Interviewer: The target is an exonuclease domain-containing protein from Virgibacillus: MFVSIDFETANEKRSSPCAVGIVIANETDIIDEYYSLIHPLAEFRSMNINIHGITPKQVEDAPTFAELWPKLYQYLSRM

The starting nanobody, numbered sequentially along its chain, is: EVQLVESGGGLVQAGGSLRLSCAASGFTISNYHATWYRQAPGKEREWVAAITYRGSPEYADSVKGRFTISRDNSKNTVYLQMNSLKPEDTAVYYCNVRSVRRYRLGDSYWGQGTQVTVSS

Backbone model:
Amino acid sequence: MFVSIDFETANEKRSSPCAVGIVIANETDIIDEYYSLIHPLAEFRSMNINIHGITPKQVEDAPTFAELWPKLYQYLSRM
Amino acid sequence: EVQLVESGGGLVQAGGSLRLSCAASGFTISNYHATWYRQAPGKEREWVAAITYRGSPEYADSVKGRFTISRDNSKNTVYLQMNSLKPEDTAVYYCNVRSVRRYRLGDSYWGQGTQVTVSS
């Protein structure tokens, strides 16, 4: 059983996450998926928007990573 | 059946105008953010304009002041008004919509694209 966690970032800095995806899989099947937008508290670069399509206004009401982490922790702990 | 269909592209002289439409069927766009992208031959896709589900627009620097994105939820359609067109605006234009949900797998749909060609 494997857990994959991938972030999209607003800019080149790793401290600028604007979305998270979690995939839980075994060797043959995807078992579960989780997605959330994240407020990065950082400026967006057009190059990043070109890749993932997430814009500043799309994340205005999204939780920051710190706000989201308790929910992610609960989600991952149930596994 | 879910579809997004772009229309309104064509050939236009530099300095001219075109209005692109992105019509949705099989779902209601009122809870979706929308983005126009473009891709010229041999170049990477780039975002052009975006509009939130509430109607707040955003623009790439290269098109600010020339392009206007809008939406009409009663017609289930997003628009891109393109004025003062330049040869570098020549591309296939794509519409994309993304669900506003925070904590669930977001749905994202793409149209097939409409060609815009700006001649000098």

Designer: All structures and binding changes here are computed predictions, not measurements.

Interviewer: Take binder Thr52 to Val, Arg54 to Phe and Glu58 to Arg in CDR2, with Arg104 to Asn in CDR3. The starting design, our parent, has no reliable pose, so its contacts are unknown. Is this variant predicted to hold on as well?

Designer: No, it is predicted to hold on less well. Its placement is also uncertain, so contacts offer no explanation.

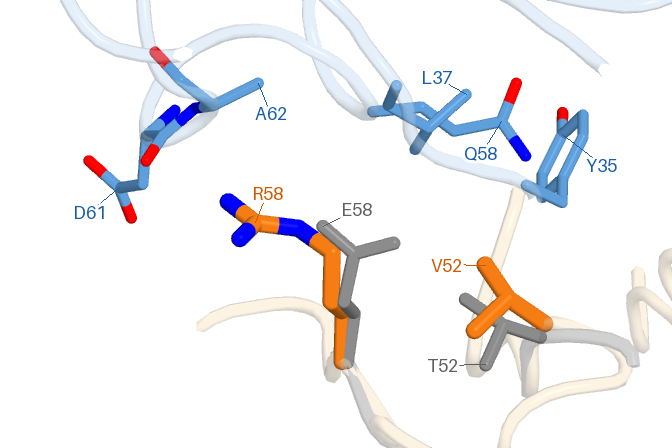
Glu58 to Arg and Thr52 to Val near target Tyr35, Gln58 and Asp61, with the parent laid onto the new pose, old side chains gray, new ones orange and target residues blue. Throughout, dashed lines are the polar contacts of just the one model drawn; a bond that most other predictions lack is treated as absent in the text.

Interviewer: Do Ser56 to Gly and Glu58 to Pro in CDR2, plus Tyr103 to Phe and Arg104 to Asn in CDR3, make the predicted association less stable?

Designer: Yes, the modelled association is less stable, again without a trustworthy pose.

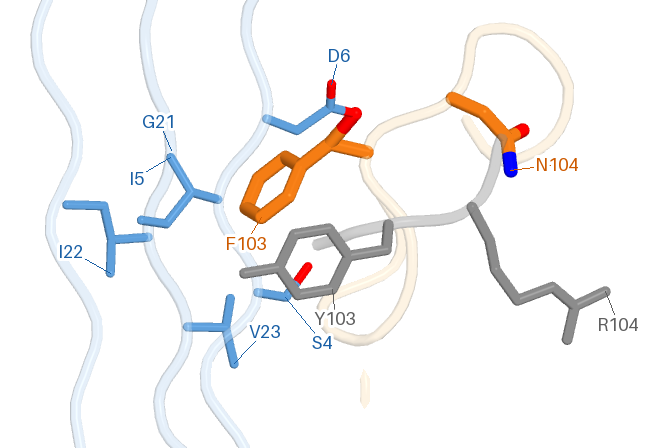
Tyr103 to Phe and Arg104 to Asn near target Ile5, Asp6 and Ile22, with the parent laid onto the new pose.

Interviewer: Is weaker binding expected from Glu58 to Gln in CDR2 with Arg102 to Val in CDR3?

Designer: Yes, weaker binding is predicted. Two charges disappear, but neither can be tied to a contact.

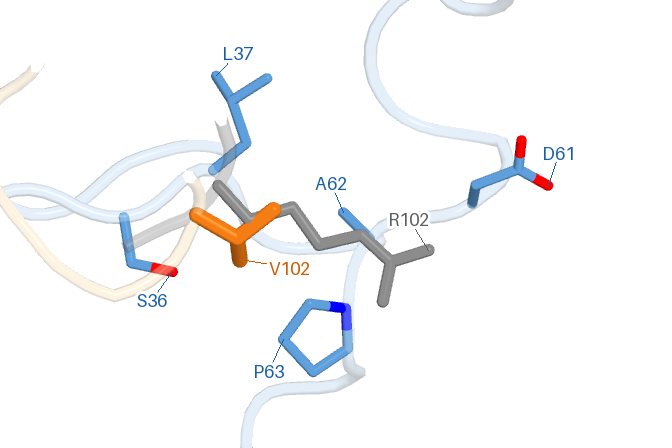
Arg102 to Val near target Leu37, Asp61 and Pro63.

Interviewer: Is Thr52 to Tyr with Glu58 to Asp, both in CDR2, a gain, a loss or neutral?

Designer: A predicted loss, with no dependable pose. Aspartate keeps the charge on a shorter side chain, but its effect cannot be separated from that of the bulky tyrosine.

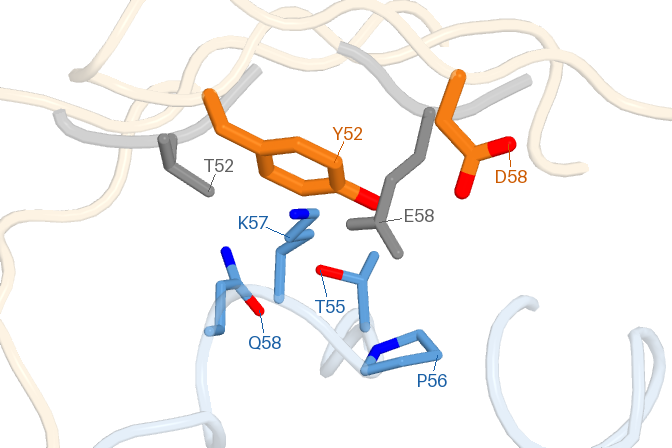
Thr52 to Tyr and Glu58 to Asp near target Thr55, Lys57 and Gln58.

Interviewer: Is Ala50 to Tyr, alone in CDR2, favourable or unfavourable?

Designer: Unfavourable, by prediction. There may be little room for a ring, though the binding geometry remains unresolved.

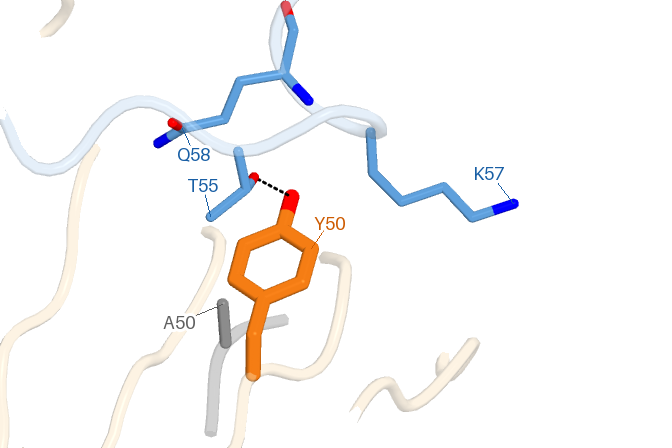
Ala50 to Tyr near target Thr55, Lys57 and Gln58.

Interviewer: How does Glu58 to Gln with Arg104 to Pro affect the computed affinity?

Designer: Predicted affinity decreases. Glutamine removes a charge from CDR2 and proline restricts the CDR3 backbone, but no reliable pose shows which matters.

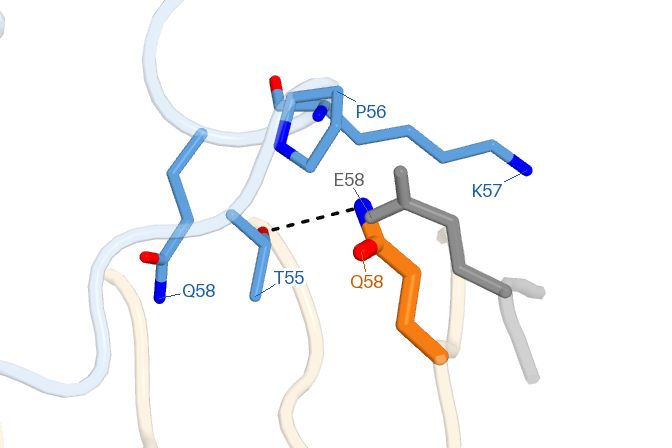
Glu58 to Gln near target Thr55, Lys57 and Gln58.

Interviewer: With Ala50 to Val, is the binder predicted to hold on as well as the parent?

Designer: No, it is expected to hold on less well. Contacts remain unknown, but since valine and tyrosine both lose to alanine, this position may prefer a small side chain.

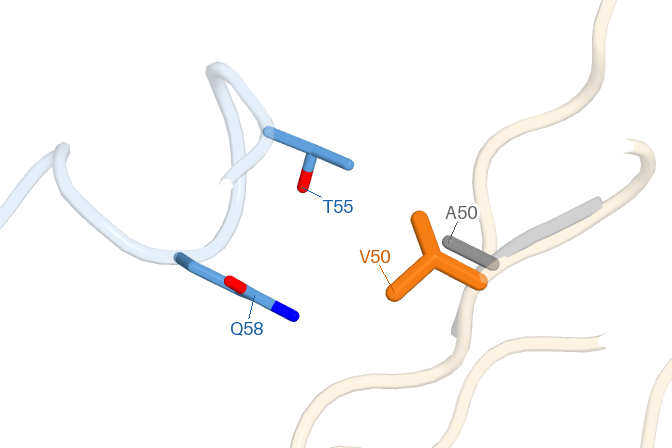
Ala50 to Val near target Thr55 and Gln58.

Interviewer: Does Leu105 to Asp in CDR3 destabilize the modelled association?

Designer: No, computed stability is about the same. The aspartate finds no consistent partner on the target, and the starting design remains the parent.

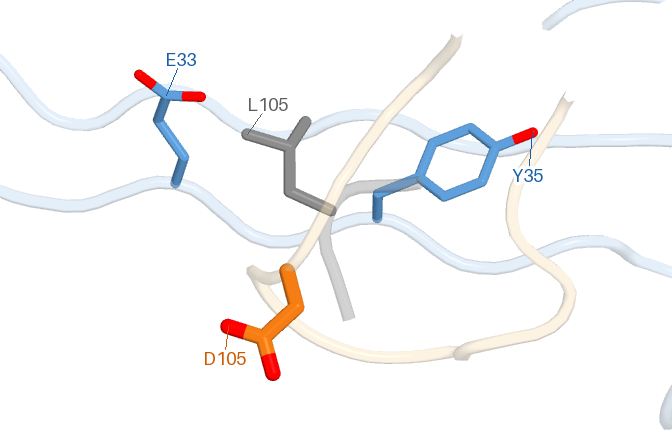
Leu105 to Asp near target Glu33 and Tyr35.

Interviewer: Consider Thr28 to Ser in CDR1 with Tyr103 to Gln, Arg104 to Asn and Leu105 to Arg in CDR3. Is weaker binding expected?

Designer: No, better binding is predicted, and this becomes the parent. Binder Gln103 grazes target Tyr35, Asn104 and Arg105 brush target Glu33, and Ser28 makes no lasting contact. A polar loop with its positive charge shifted may suit this acidic stretch of strand, but no single replacement can take the credit.

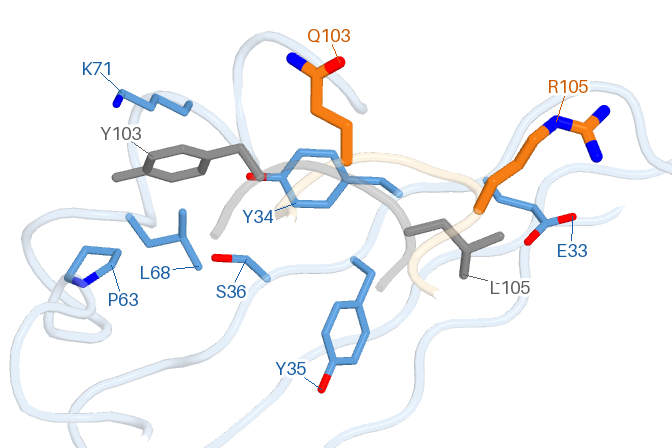
Leu105 to Arg and Tyr103 to Gln near target Glu33, Tyr34 and Tyr35.

Interviewer: In this parent, His33 in CDR1 rests against target Gln58. Is His33 to Arg a gain, a loss or neutral?

Designer: A large predicted loss, and the binder can no longer be placed reliably. A compact ring probably fits against that glutamine better than a long, charged chain.

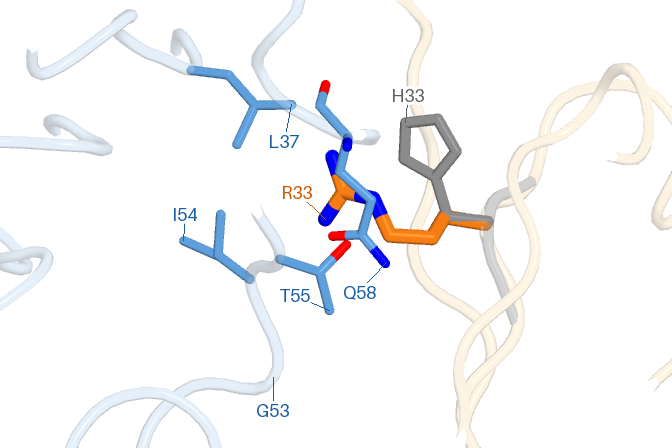
His33 to Arg near target Ile54, Thr55 and Gln58, with the variant laid onto the parent's pose.

Interviewer: Asn96, at the base of CDR3, has no regular contact with the target. Is Asn96 to Asp favourable?

Designer: Strongly favourable in the prediction, so it is carried forward. Asp96 itself only skims target His52, but hydrogen bonds appear in CDR1. Binder His33 bonds to the backbone of target Gln58, the backbone of binder Ala34 to that same glutamine, and binder Thr35 to the backbone of target Gly53. The benefit seems largely indirect: the carboxylate may help seat the binder against this target loop.

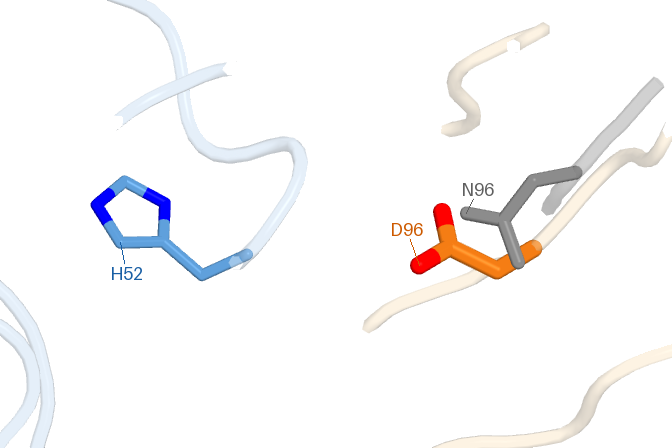
Asn96 to Asp near target His52.

Interviewer: Arg98 in CDR3 hydrogen-bonds to target Gln58 and the backbones of His52 and Gly53, and lies against Gly53 and Ile54. What does Arg98 to Leu do to the modelled affinity?

Designer: Predicted affinity falls sharply. Leucine keeps only the packing against Ile54. Binder Thr35 also loses its packing against target Gly53, and binder Gly106 its backbone bond to target Glu33. The target loop apparently needs arginine's reach and several hydrogen-bond donors, which leucine's side chain cannot supply.

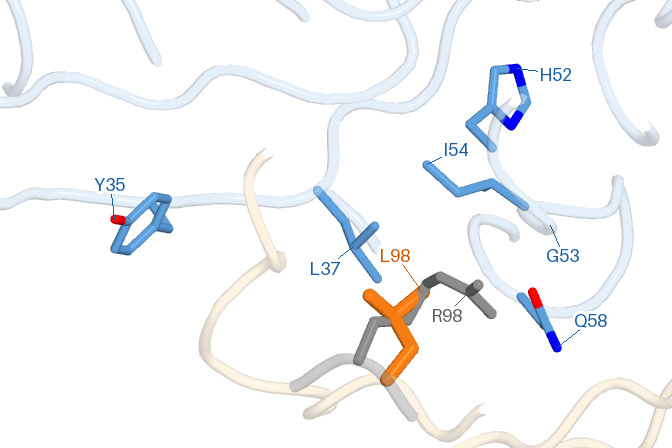
Arg98 to Leu near target His52, Gly53, Ile54 and Gln58.

Interviewer: In CDR2, Arg54 forms a salt bridge with target Asp61, and the Pro57 backbone bonds to target Lys57. In CDR3, Ser99 lightly meets target Tyr35 and Leu37, and Arg105 leans on target Glu33. With Arg54 to Tyr, Pro57 to Phe, Ser99 to Phe and Arg105 to Tyr, is the binder expected to hold on as well?

Designer: No, its predicted hold is far weaker, and no credible pose remains. Removing two positive charges beside target acids could be responsible, as could crowding from four new rings.

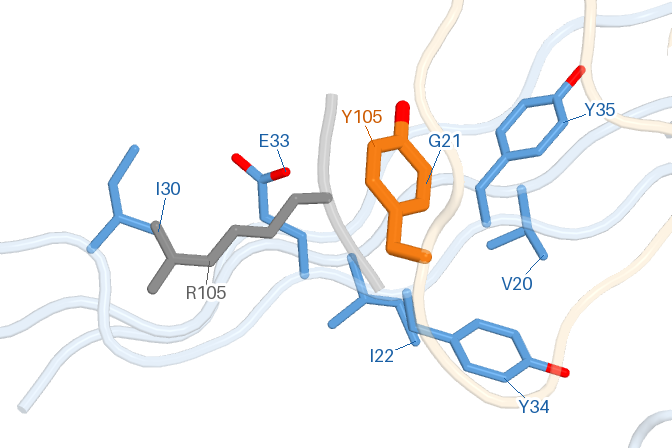
Arg105 to Tyr near target Glu33, Tyr34 and Tyr35, with the variant laid onto the parent's pose.

Interviewer: Binder Ser56 just reaches target Lys57, and binder Arg102 sits against target Tyr34. Do Ser56 to Leu and Arg102 to Leu, together with Ser99 to Gly and Arg105 to Asn, make the predicted association less stable?

Designer: Yes, much less stable as modelled. Leu56 and Gly99 keep the same faint contacts, and Leu102 packs against target Tyr34, Ser36 and Lys71. However, Asn105 leaves target Glu33 and merely grazes Tyr35, while binder Gly106 loses its backbone bond to Glu33. Losing that anchor may outweigh the added packing, and glycine may also loosen the loop.

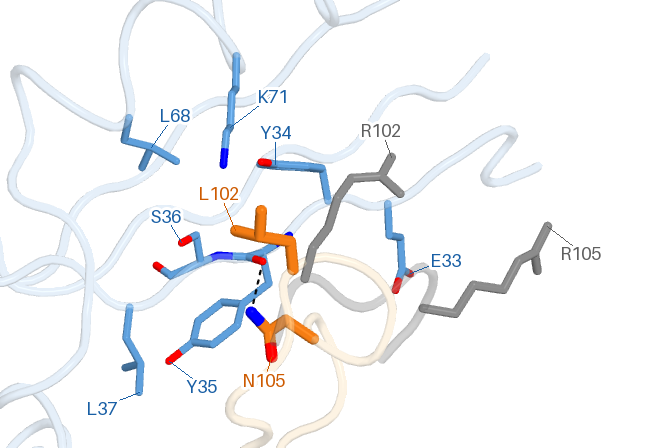
Arg102 to Leu and Arg105 to Asn near target Glu33, Tyr34, Tyr35 and Lys71.

Interviewer: Binder Ala34 in CDR1 and Gly106 in CDR3 bond through their backbones to target Gln58 and Glu33, respectively. Is weaker binding predicted for Ala34 to Ser with Gly106 to Asn?

Designer: No, better binding is expected, and both replacements join the parent. Both bonds persist, and the backbone of binder Ile51 gains one to target Gln58. Serine might adjust the neighbouring CDR2, or replacing glycine might steady CDR3, but their contributions cannot be separated.

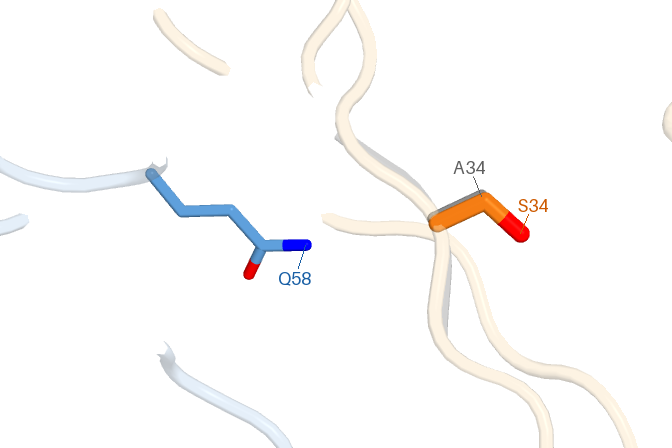
Ala34 to Ser near target Gln58.

Interviewer: Binder Glu58 hydrogen-bonds to target Thr55 and the backbone of Lys57, and lies along that lysine. How does Glu58 to His affect the predicted affinity?

Designer: Computed affinity drops steeply, and the pose becomes unreliable. Histidine probably cannot match a carboxylate that accepts two hydrogen bonds beside a positive residue. Earlier variants with Arg, Pro, Gln or Asp here also lose ground, though all carry other replacements.

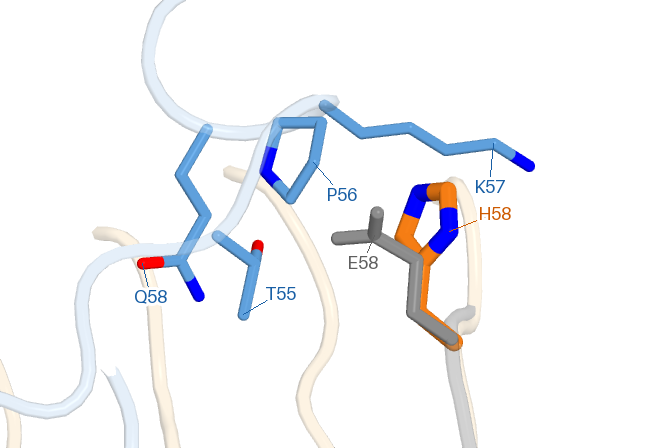
Glu58 to His near target Thr55 and Lys57, with the variant laid onto the parent's pose.

Interviewer: Which design is best overall?

Designer: The one combining Thr28 to Ser, Ala34 to Ser, Asn96 to Asp, Tyr103 to Gln, Arg104 to Asn, Leu105 to Arg and Gly106 to Asn. It is predicted to bind far better than the start, with moderate confidence in its interface: EVQLVESGGGLVQAGGSLRLSCAASGFSISNYHSTWYRQAPGKEREWVAAITYRGSPEYADSVKGRFTISRDNSKNTVYLQMNSLKPEDTAVYYCDVRSVRRQNRNDSYWGQGTQVTVSS

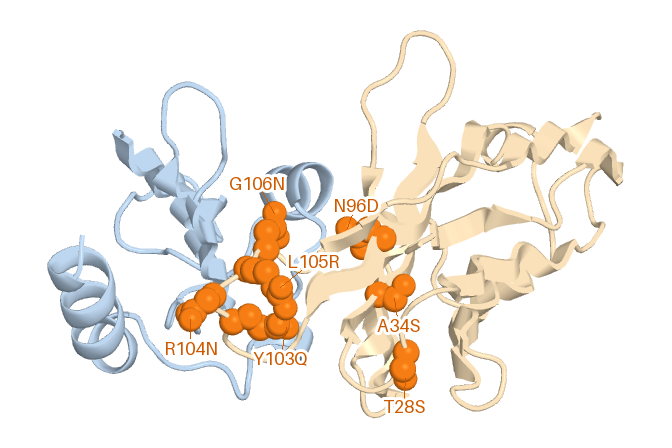
The final complex, with the target pale blue, the binder pale orange and side chains that differ from the start as orange spheres.

Interviewer: What does this target want from a binder?

Designer: The predictions favour hydrogen bonds to the target stretch from Asn50 to Gln58, many to its backbone. Target Gln58 is the hub, engaged by binder His33, Ser34, Thr35, Ile51 and Arg98. Framework residues Tyr37, Arg45 and Trp47 add bonds between target Asn50 and Gly53, though no variant probes them.

On the binder, single replacements support a compact histidine at 33, glutamate as an acceptor at 58, aspartate at 96, arginine as a long donor at 98, and a small alanine at 50, which ends up against target Thr55. More tentatively, the predictions favour serine at 34 and a polar CDR3 that keeps Arg105, with backbone bonds from Gln103 to target Tyr35 and from Asn106 to target Glu33. They disfavour enlarging position 50, trading the polar anchors for hydrophobic packing, and adding several aromatic rings to these loops at once.